The target was a bacterial four-helix bundle protein. Its site comprised two helical stretches, distant in sequence, and the loop residues adjoining them.

Target sequence: MPDVVTYRDLDAWSQSMDLVEQCYKVTRSFPADERFGLTSQLRRAACSIPSNVAEGHCRRSTAVYANHVSIALGSHGELETSLDIACRLGMLSKAEKLALDLATASVGRLLSGLHRSLENKIARSIPPRR

The binder was an antibody Fv, with this starting sequence: VH: QVQLVQSGAEVKKPGSSVKVSCKASGGSFGFNEFSWVRQAPGQGLEYLGWIVLDVGTAKYNEKFKGRVTITADKSTSTAYMELSSLRSEDTAVYYCARDLREEGSHYPLAYWGQGTMVTVSS VL: DVVMTQSPLSLPVTLGQPASISCRSSQSLLGSNGNNNLYWFQQRPGQSPRRLIYKASNRASGVPDRFSGSGSGTDFTLKISRVEAEDVGVYYCMQDLDELSTFGQGTKLEIK

Computed backbone of the complex, before any changes:
Amino acid sequence: MPDVVTYRDLDAWSQSMDLVEQCYKVTRSFPADERFGLTSQLRRAACSIPSNVAEGHCRRSTAVYANHVSIALGSHGELETSLDIACRLGMLSKAEKLALDLATASVGRLLSGLHRSLENKIARSIPPRR
Amino acid sequence: QVQLVQSGAEVKKPGSSVKVSCKASGGSFGFNEFSWVRQAPGQGLEYLGWIVLDVGTAKYNEKFKGRVTITADKSTSTAYMELSSLRSEDTAVYYCARDLREEGSHYPLAYWGQGTMVTVSS
Amino acid sequence: DVVMTQSPLSLPVTLGQPASISCRSSQSLLGSNGNNNLYWFQQRPGQSPRRLIYKASNRASGVPDRFSGSGSGTDFTLKISRVEAEDVGVYYCMQDLDELSTFGQGTKLEIK
């Protein structure tokens, strides 16, 4: 089977990379005293998403790949929570929040679809052979 | 400092469309939100919608029922507002405006363009 | 939609006297962070609107201290302690609670 398909070809990876850029842009205007608080937490959660998709894709075990996508889903939930906190604190406008919510929702759907596909593949792969 | 320069005045016939541009110069980090507001002669301000330049997400006032389209060109820092199926009551000055983010605070409609007069007449 | 209602719509004032403009919203503008999402703009004759008051009570940069804003929730007031000739124009309140902002009808301030 070809290992030539790169994680860069995955919509989950490319859209989550776009989301990382958007999160960095929006947090540049956050208060300076959040540099090691919400700014850091939000950026770290965002970066974790494409990082785990890429790492899981590079591993040859479907179960390990699915686990990394599960971690990306967890980071996705953390990112959504951080965006909600920022909005409630007045650090995001409603327009910025809506734009980021639409982007994170799209990434969330891609991650969920990828995870489901890998779980189905695991369920069909009874013999332990890799 | 932020400056917003809009395209020139336009005279249009009913049923046609108009596209107004707003070019921003100067700016800060973060998302760039452009808003469009109009003012009919002798009337108050009416919000049309906004766009977040960096993402392309836009939101419109439903009063216009899909007649307004707001777009942006990130490479030129220019926002556009297109209003279609023009009616005489669309005669107005059309303003673009931009939010300011400073020291973590958000200031809606902090900067305004000079306005663009659009006249719709037979 | 949040409806913004200003009164009076026309406000003739004698130079040097105080002026007061009321703005009422159909919903509370108090955010979860304790700030009111209410803004005031000034439009002088023939000019674009300009920022005046942010978050109900904070003067924008370059706005004279004779301007003050107050209020919370649904009822807000803009006051000018002593009206000057340059204060002639239309004053708008605006809510920024919803995804789309809405303006009051405007109050035209004129010198008697």

Binder residues carry the prefix H: for the heavy chain or L: for the light chain, target residues have no prefix, and numbering is sequential along each chain. All structures and binding outcomes described here were computed, not measured. Each mutant was compared with the baseline, the best design up to that point.

Mutation of H:threonine 57 to isoleucine altered a CDR-H2 residue that rested against Ala99. Predicted affinity was essentially unchanged, and the baseline was kept. H:Ile57 reached Leu102 as well as Ala99, and L:Leu97 gained a backbone hydrogen bond to Lys94, but these additions apparently counted for little.

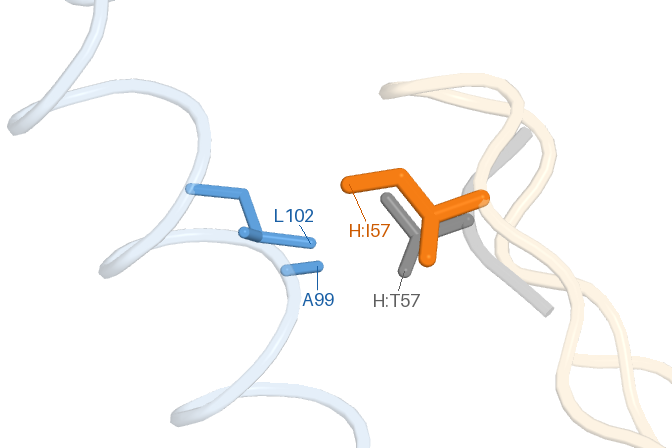
H:threonine 57 to isoleucine, with the old side chain in gray, the new one in orange, and target residues Ala99 and Leu102 in blue. The close-ups each come from a single predicted structure, whose polar contacts are dashed; some don't hold up in repeat predictions, and the text doesn't count them.

In the same loop, H:valine 52 to lysine replaced a side chain lying against Ala95 and Ala99. Computed binding went down, so valine stayed. The mutant could not be placed reliably on the target. The two alanines present a small nonpolar surface that probably offers little to a long, charged side chain.

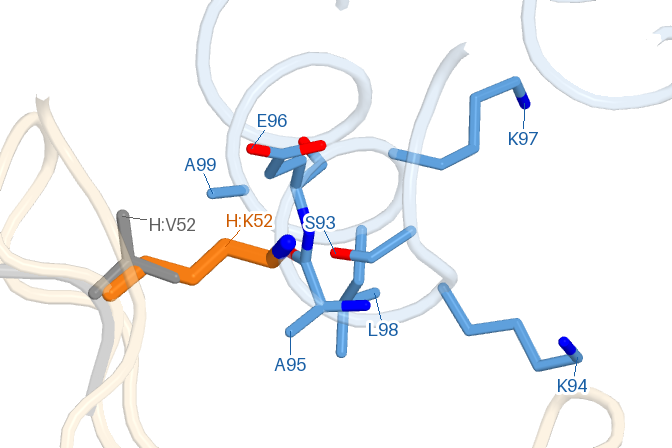
H:valine 52 to lysine, overlaid on the baseline pose near target residues Ala95, Glu96 and Ala99.

The mutation H:glycine 104 to tryptophan fell in CDR-H3, where the glycine grazed Ser29, Phe30, Pro31, Gly90 and Met91. It was predicted to be deleterious and was dropped. No dependable binding geometry emerged. There may have been no room for an indole ring, or the loop may have needed a backbone conformation that glycine adopts most easily.

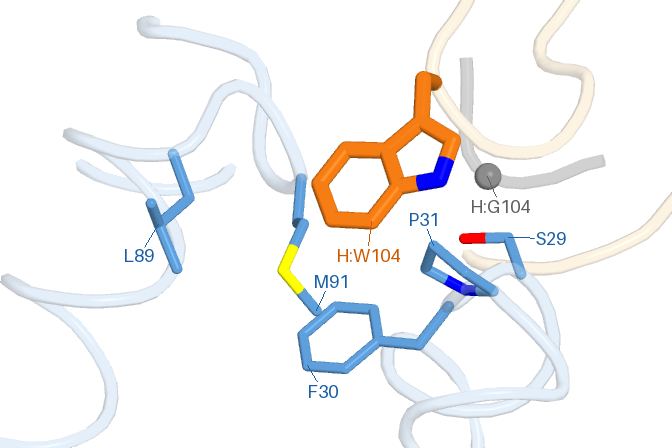
H:glycine 104 to tryptophan, with target residues Ser29, Phe30, Pro31, Leu89 and Met91.

Changing H:threonine 57 to methionine again varied the contact with Ala99. The mutation was predicted to be neutral, and threonine remained. H:Met57 touched both Leu98 and Ala99. As with isoleucine, wider nonpolar contact brought no evident benefit, suggesting a tolerant position.

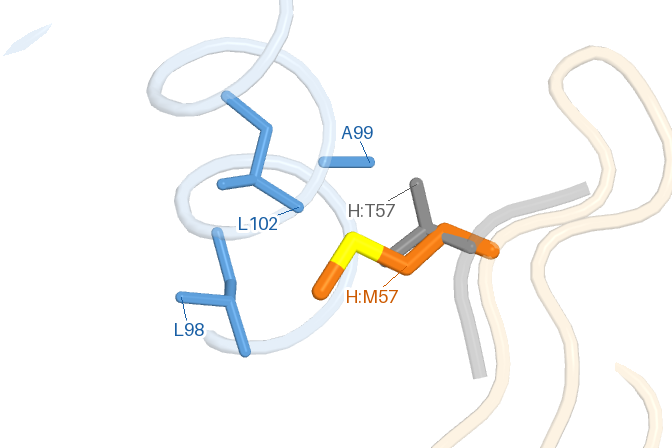
H:threonine 57 to methionine, beside target residues Leu98, Ala99 and Leu102.

With H:valine 52 to tryptophan, an aromatic side chain replaced the one facing Ala95 and Ala99. Predicted affinity fell, and the mutant was set aside. Its position on the target was uncertain. Since tryptophan and lysine differ in chemistry but are both larger than valine, limited space was the simplest explanation for the two results.

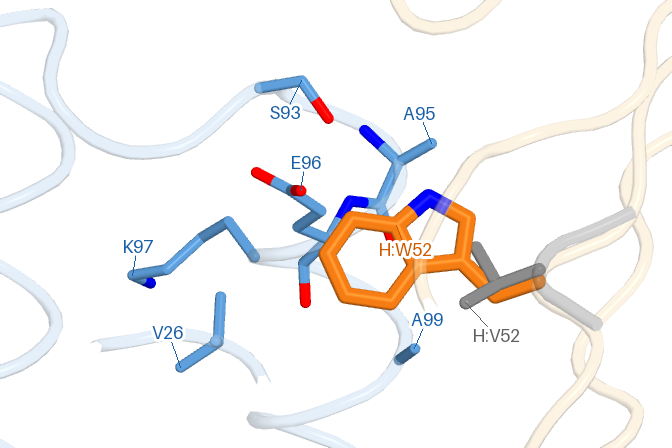
H:valine 52 to tryptophan, overlaid on the baseline pose near target residues Val26, Ala95 and Ala99.

In CDR-H1, H:phenylalanine 31 to lysine replaced a ring that contacted Gln22, Lys25, Val26, Glu96 and Leu100. Predicted affinity decreased, and phenylalanine was retained. The modelled complex was too uncertain to assign new contacts. The ring had bridged both helical stretches, and lysine probably covered Val26 and Leu100 poorly while bringing a like charge near Lys25.

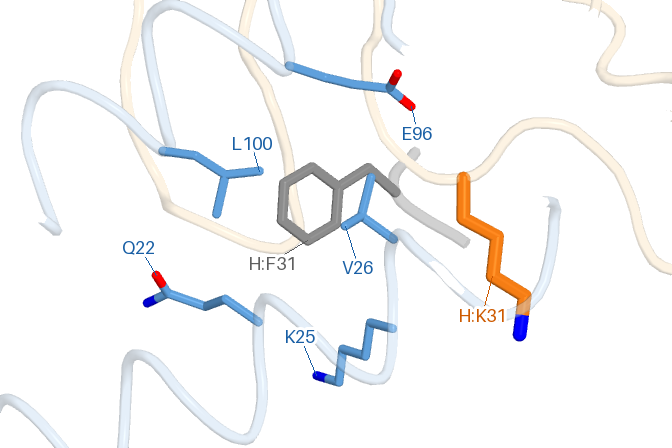
H:phenylalanine 31 to lysine, overlaid on the baseline pose among target residues Gln22, Lys25, Val26, Glu96 and Leu100.

Mutation of L:leucine 97 to glycine removed the side chain of a CDR-L3 residue in marginal contact with Lys94. Computed binding stayed about level, and the baseline stood. L:Gly97 still brushed Lys94, while H:Arg101 lost its hydrogen bond to Ser29. Neither that bond nor the leucine side chain appeared to contribute much.

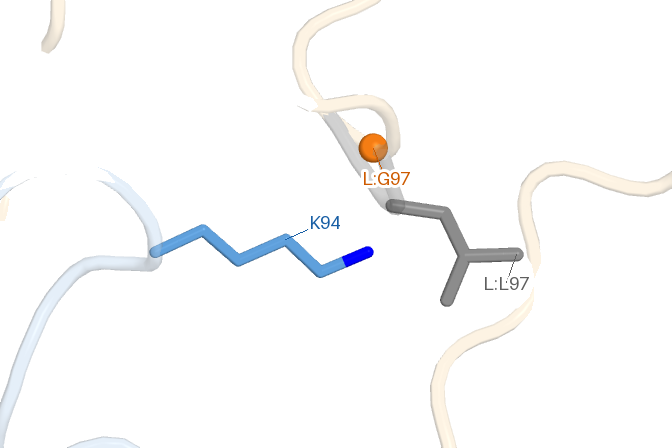
L:leucine 97 to glycine, next to target residue Lys94.

The mutation H:glutamate 103 to proline affected a CDR-H3 residue with no consistent target contact. Predicted affinity rose, and this mutant became the baseline. H:Pro103 lightly touched Arg28, Ser29 and Phe30. Elsewhere, H:Phe29 settled against Ser29, and H:Arg101 lost its packing against Glu96. Proline restricts the backbone and may have held the loop in a suitable shape, although removal of the charge could also have contributed.

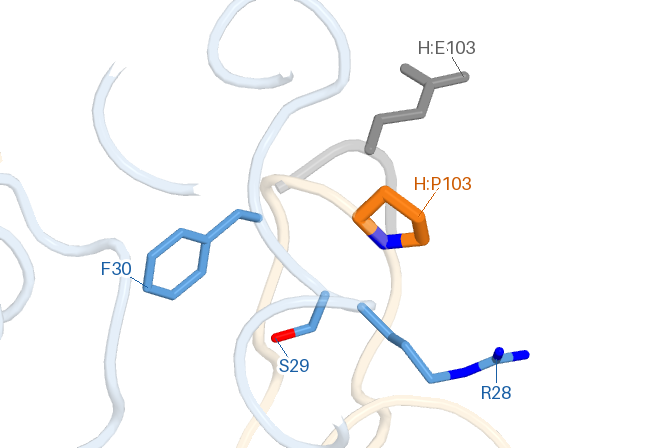
H:glutamate 103 to proline, with target residues Arg28, Ser29 and Phe30.

Also in CDR-H3, H:histidine 106 to tyrosine exchanged the ring lying against Ser93. Predicted affinity changed little, so histidine was kept. H:Tyr106 made the same contact, although Ser29 lost its packing with H:Phe29 and its hydrogen bond with H:Arg101. Either polar aromatic ring seemed adequate here.

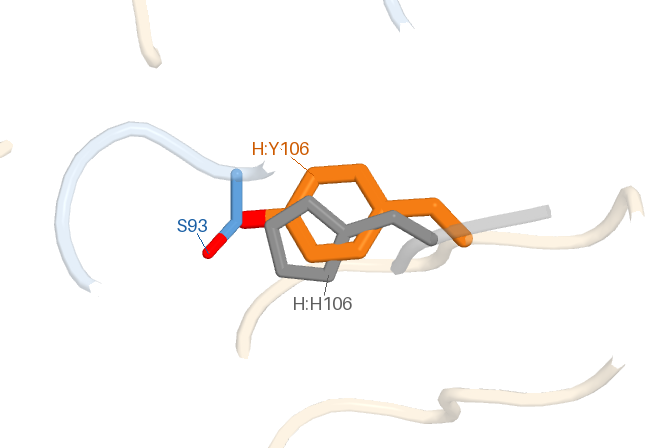
H:histidine 106 to tyrosine, beside target residue Ser93.

Changing H:phenylalanine 31 to threonine put a small polar residue in place of the ring spanning Gln22, Lys25, Val26, Glu96 and Leu100. Computed binding went down sharply, and the mutation was discarded. No reliable pose was obtained. Because threonine is uncharged, loss of the large nonpolar ring was the likely cause shared with the lysine mutant.

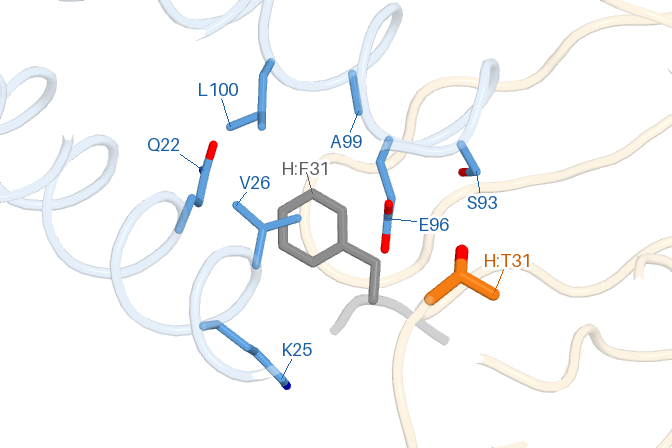
H:phenylalanine 31 to threonine, overlaid on the baseline pose among target residues Gln22, Lys25, Val26, Glu96 and Leu100.

Nearby in CDR-H1, H:phenylalanine 29 to leucine altered a residue in contact with Arg28 and Ser29. The mutation was predicted to be beneficial and joined H:Pro103 in the baseline. H:Leu29 touched the same residues, so the contacts did not explain the gain. A smaller aliphatic side chain may simply have fitted this helix end more easily.

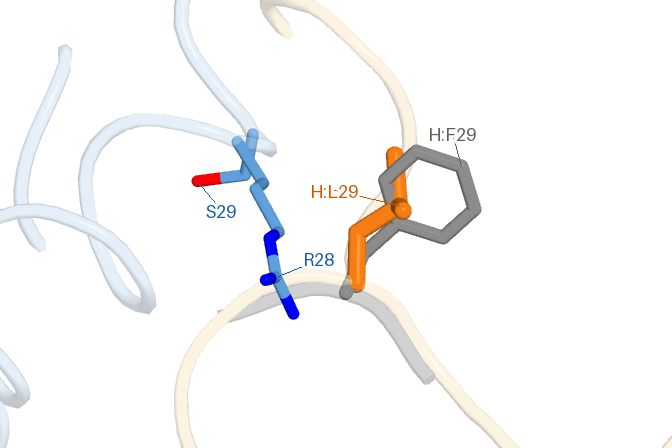
H:phenylalanine 29 to leucine, with target residues Arg28 and Ser29.

Mutation of H:proline 103 to serine replaced a residue that now skimmed Ser29, Phe30 and Pro31. Predicted affinity fell steeply, and proline was retained. H:Ser103 kept faint contact with Ser29 and Pro31, but H:Leu29 no longer lay against Ser29, L:Ser32 lost its hydrogen bond to the Arg28-distal loop's neighbouring helix at the backbone of Arg88, and framework residue H:Lys74 came close to the like charge of Lys25. These scattered changes suggested that proline helped set how the whole Fv sat. Serine is also uncharged, so the earlier gain probably owed more to backbone restraint than to loss of the glutamate charge.

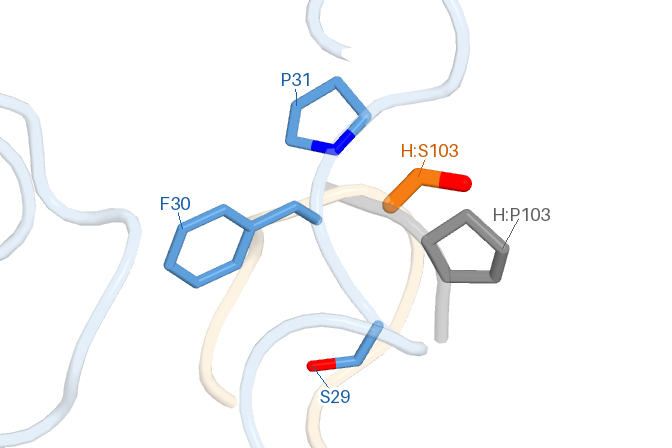
H:proline 103 to serine, near target residues Ser29, Phe30 and Pro31.

The mutation H:glutamate 33 to isoleucine changed a CDR-H1 residue that hydrogen-bonded to Ser93, touched Ala95 and sat near the negative charge of Glu96. Predicted affinity increased, and the mutation was carried forward. H:Ile33 gave up the hydrogen bond and lay against Ala95 and Glu96. Relief of charge repulsion, together with nonpolar packing, probably outweighed the lost bond.

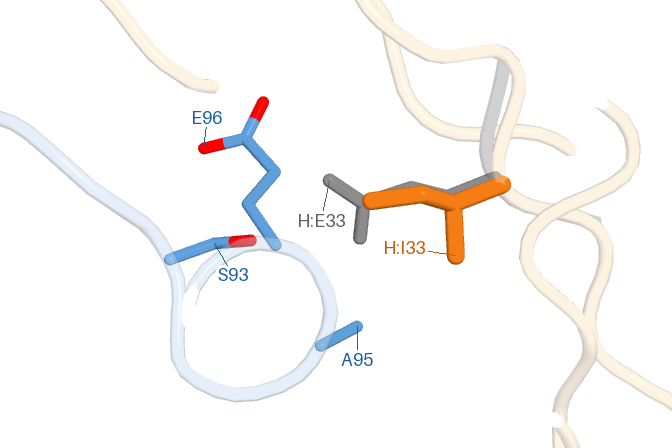
H:glutamate 33 to isoleucine, with target residues Ser93, Ala95 and Glu96.

In CDR-H2, H:aspartate 54 to lysine reversed the charge of a residue that rested against Lys25 and formed a salt bridge with it. There was a large decrease in predicted affinity, and aspartate stayed. The mutant had no trustworthy placement on the target. An attraction to Lys25 had most likely become a repulsion.

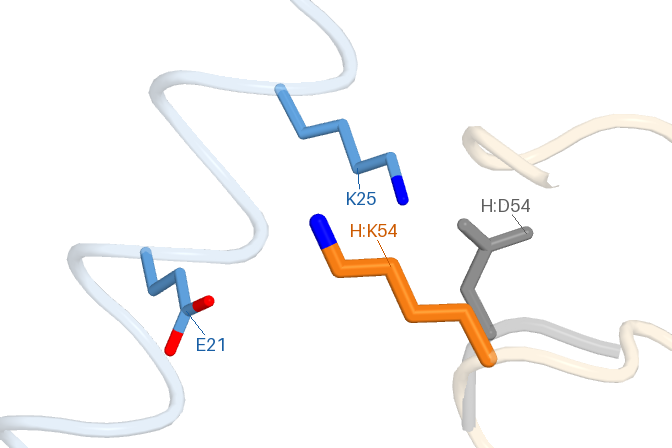
H:aspartate 54 to lysine, overlaid on the baseline pose near target residues Glu21 and Lys25.

The best design overall combined H:glutamate 103 to proline, H:phenylalanine 29 to leucine and H:glutamate 33 to isoleucine. Its predicted affinity was far above that of the starting design, and its interface was modelled with confidence.

Final sequence: VH: QVQLVQSGAEVKKPGSSVKVSCKASGGSLGFNIFSWVRQAPGQGLEYLGWIVLDVGTAKYNEKFKGRVTITADKSTSTAYMELSSLRSEDTAVYYCARDLREPGSHYPLAYWGQGTMVTVSS VL: DVVMTQSPLSLPVTLGQPASISCRSSQSLLGSNGNNNLYWFQQRPGQSPRRLIYKASNRASGVPDRFSGSGSGTDFTLKISRVEAEDVGVYYCMQDLDELSTFGQGTKLEIK

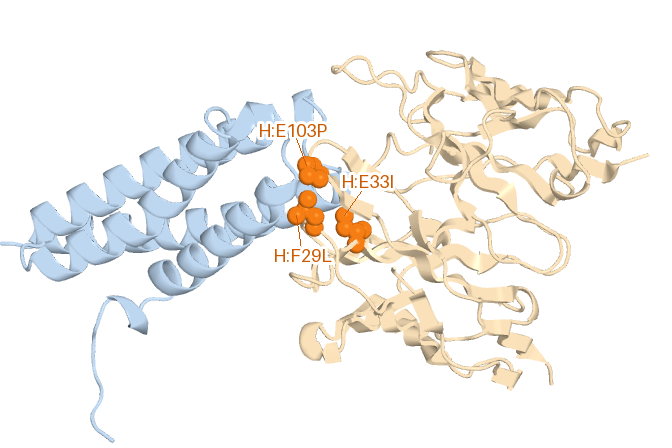
The whole final complex, with the target in pale blue, the binder in pale orange, and the side chains that differ from the start as orange spheres.

Taken together, the predictions favored a binder that met the two helices with nonpolar side chains of matched size: a large ring at H:31 over Val26 and Leu100, a compact valine at H:52 against Ala95 and Ala99, isoleucine at H:33 beside Ala95 and Glu96, and leucine at H:29 against Arg28 and Ser29. They also favored an acidic residue at H:54 opposite Lys25 and, in CDR-H3, proline at H:103 followed by H:Gly104, which made a backbone-to-backbone hydrogen bond with Ser29 in the final model. H:Trp50 against Ala95 and Leu98, the H:Arg101 salt bridge to Glu96 and the L:Ser32 bond to the Arg88 backbone were also part of that interface, but these positions were never varied. H:57, H:106 and L:97 tolerated the mutations tried without benefit. The predictions disfavored losing the ring at H:31 or the proline at H:103, adding bulk at H:52 or H:104, and placing like charges beside Lys25 or Glu96.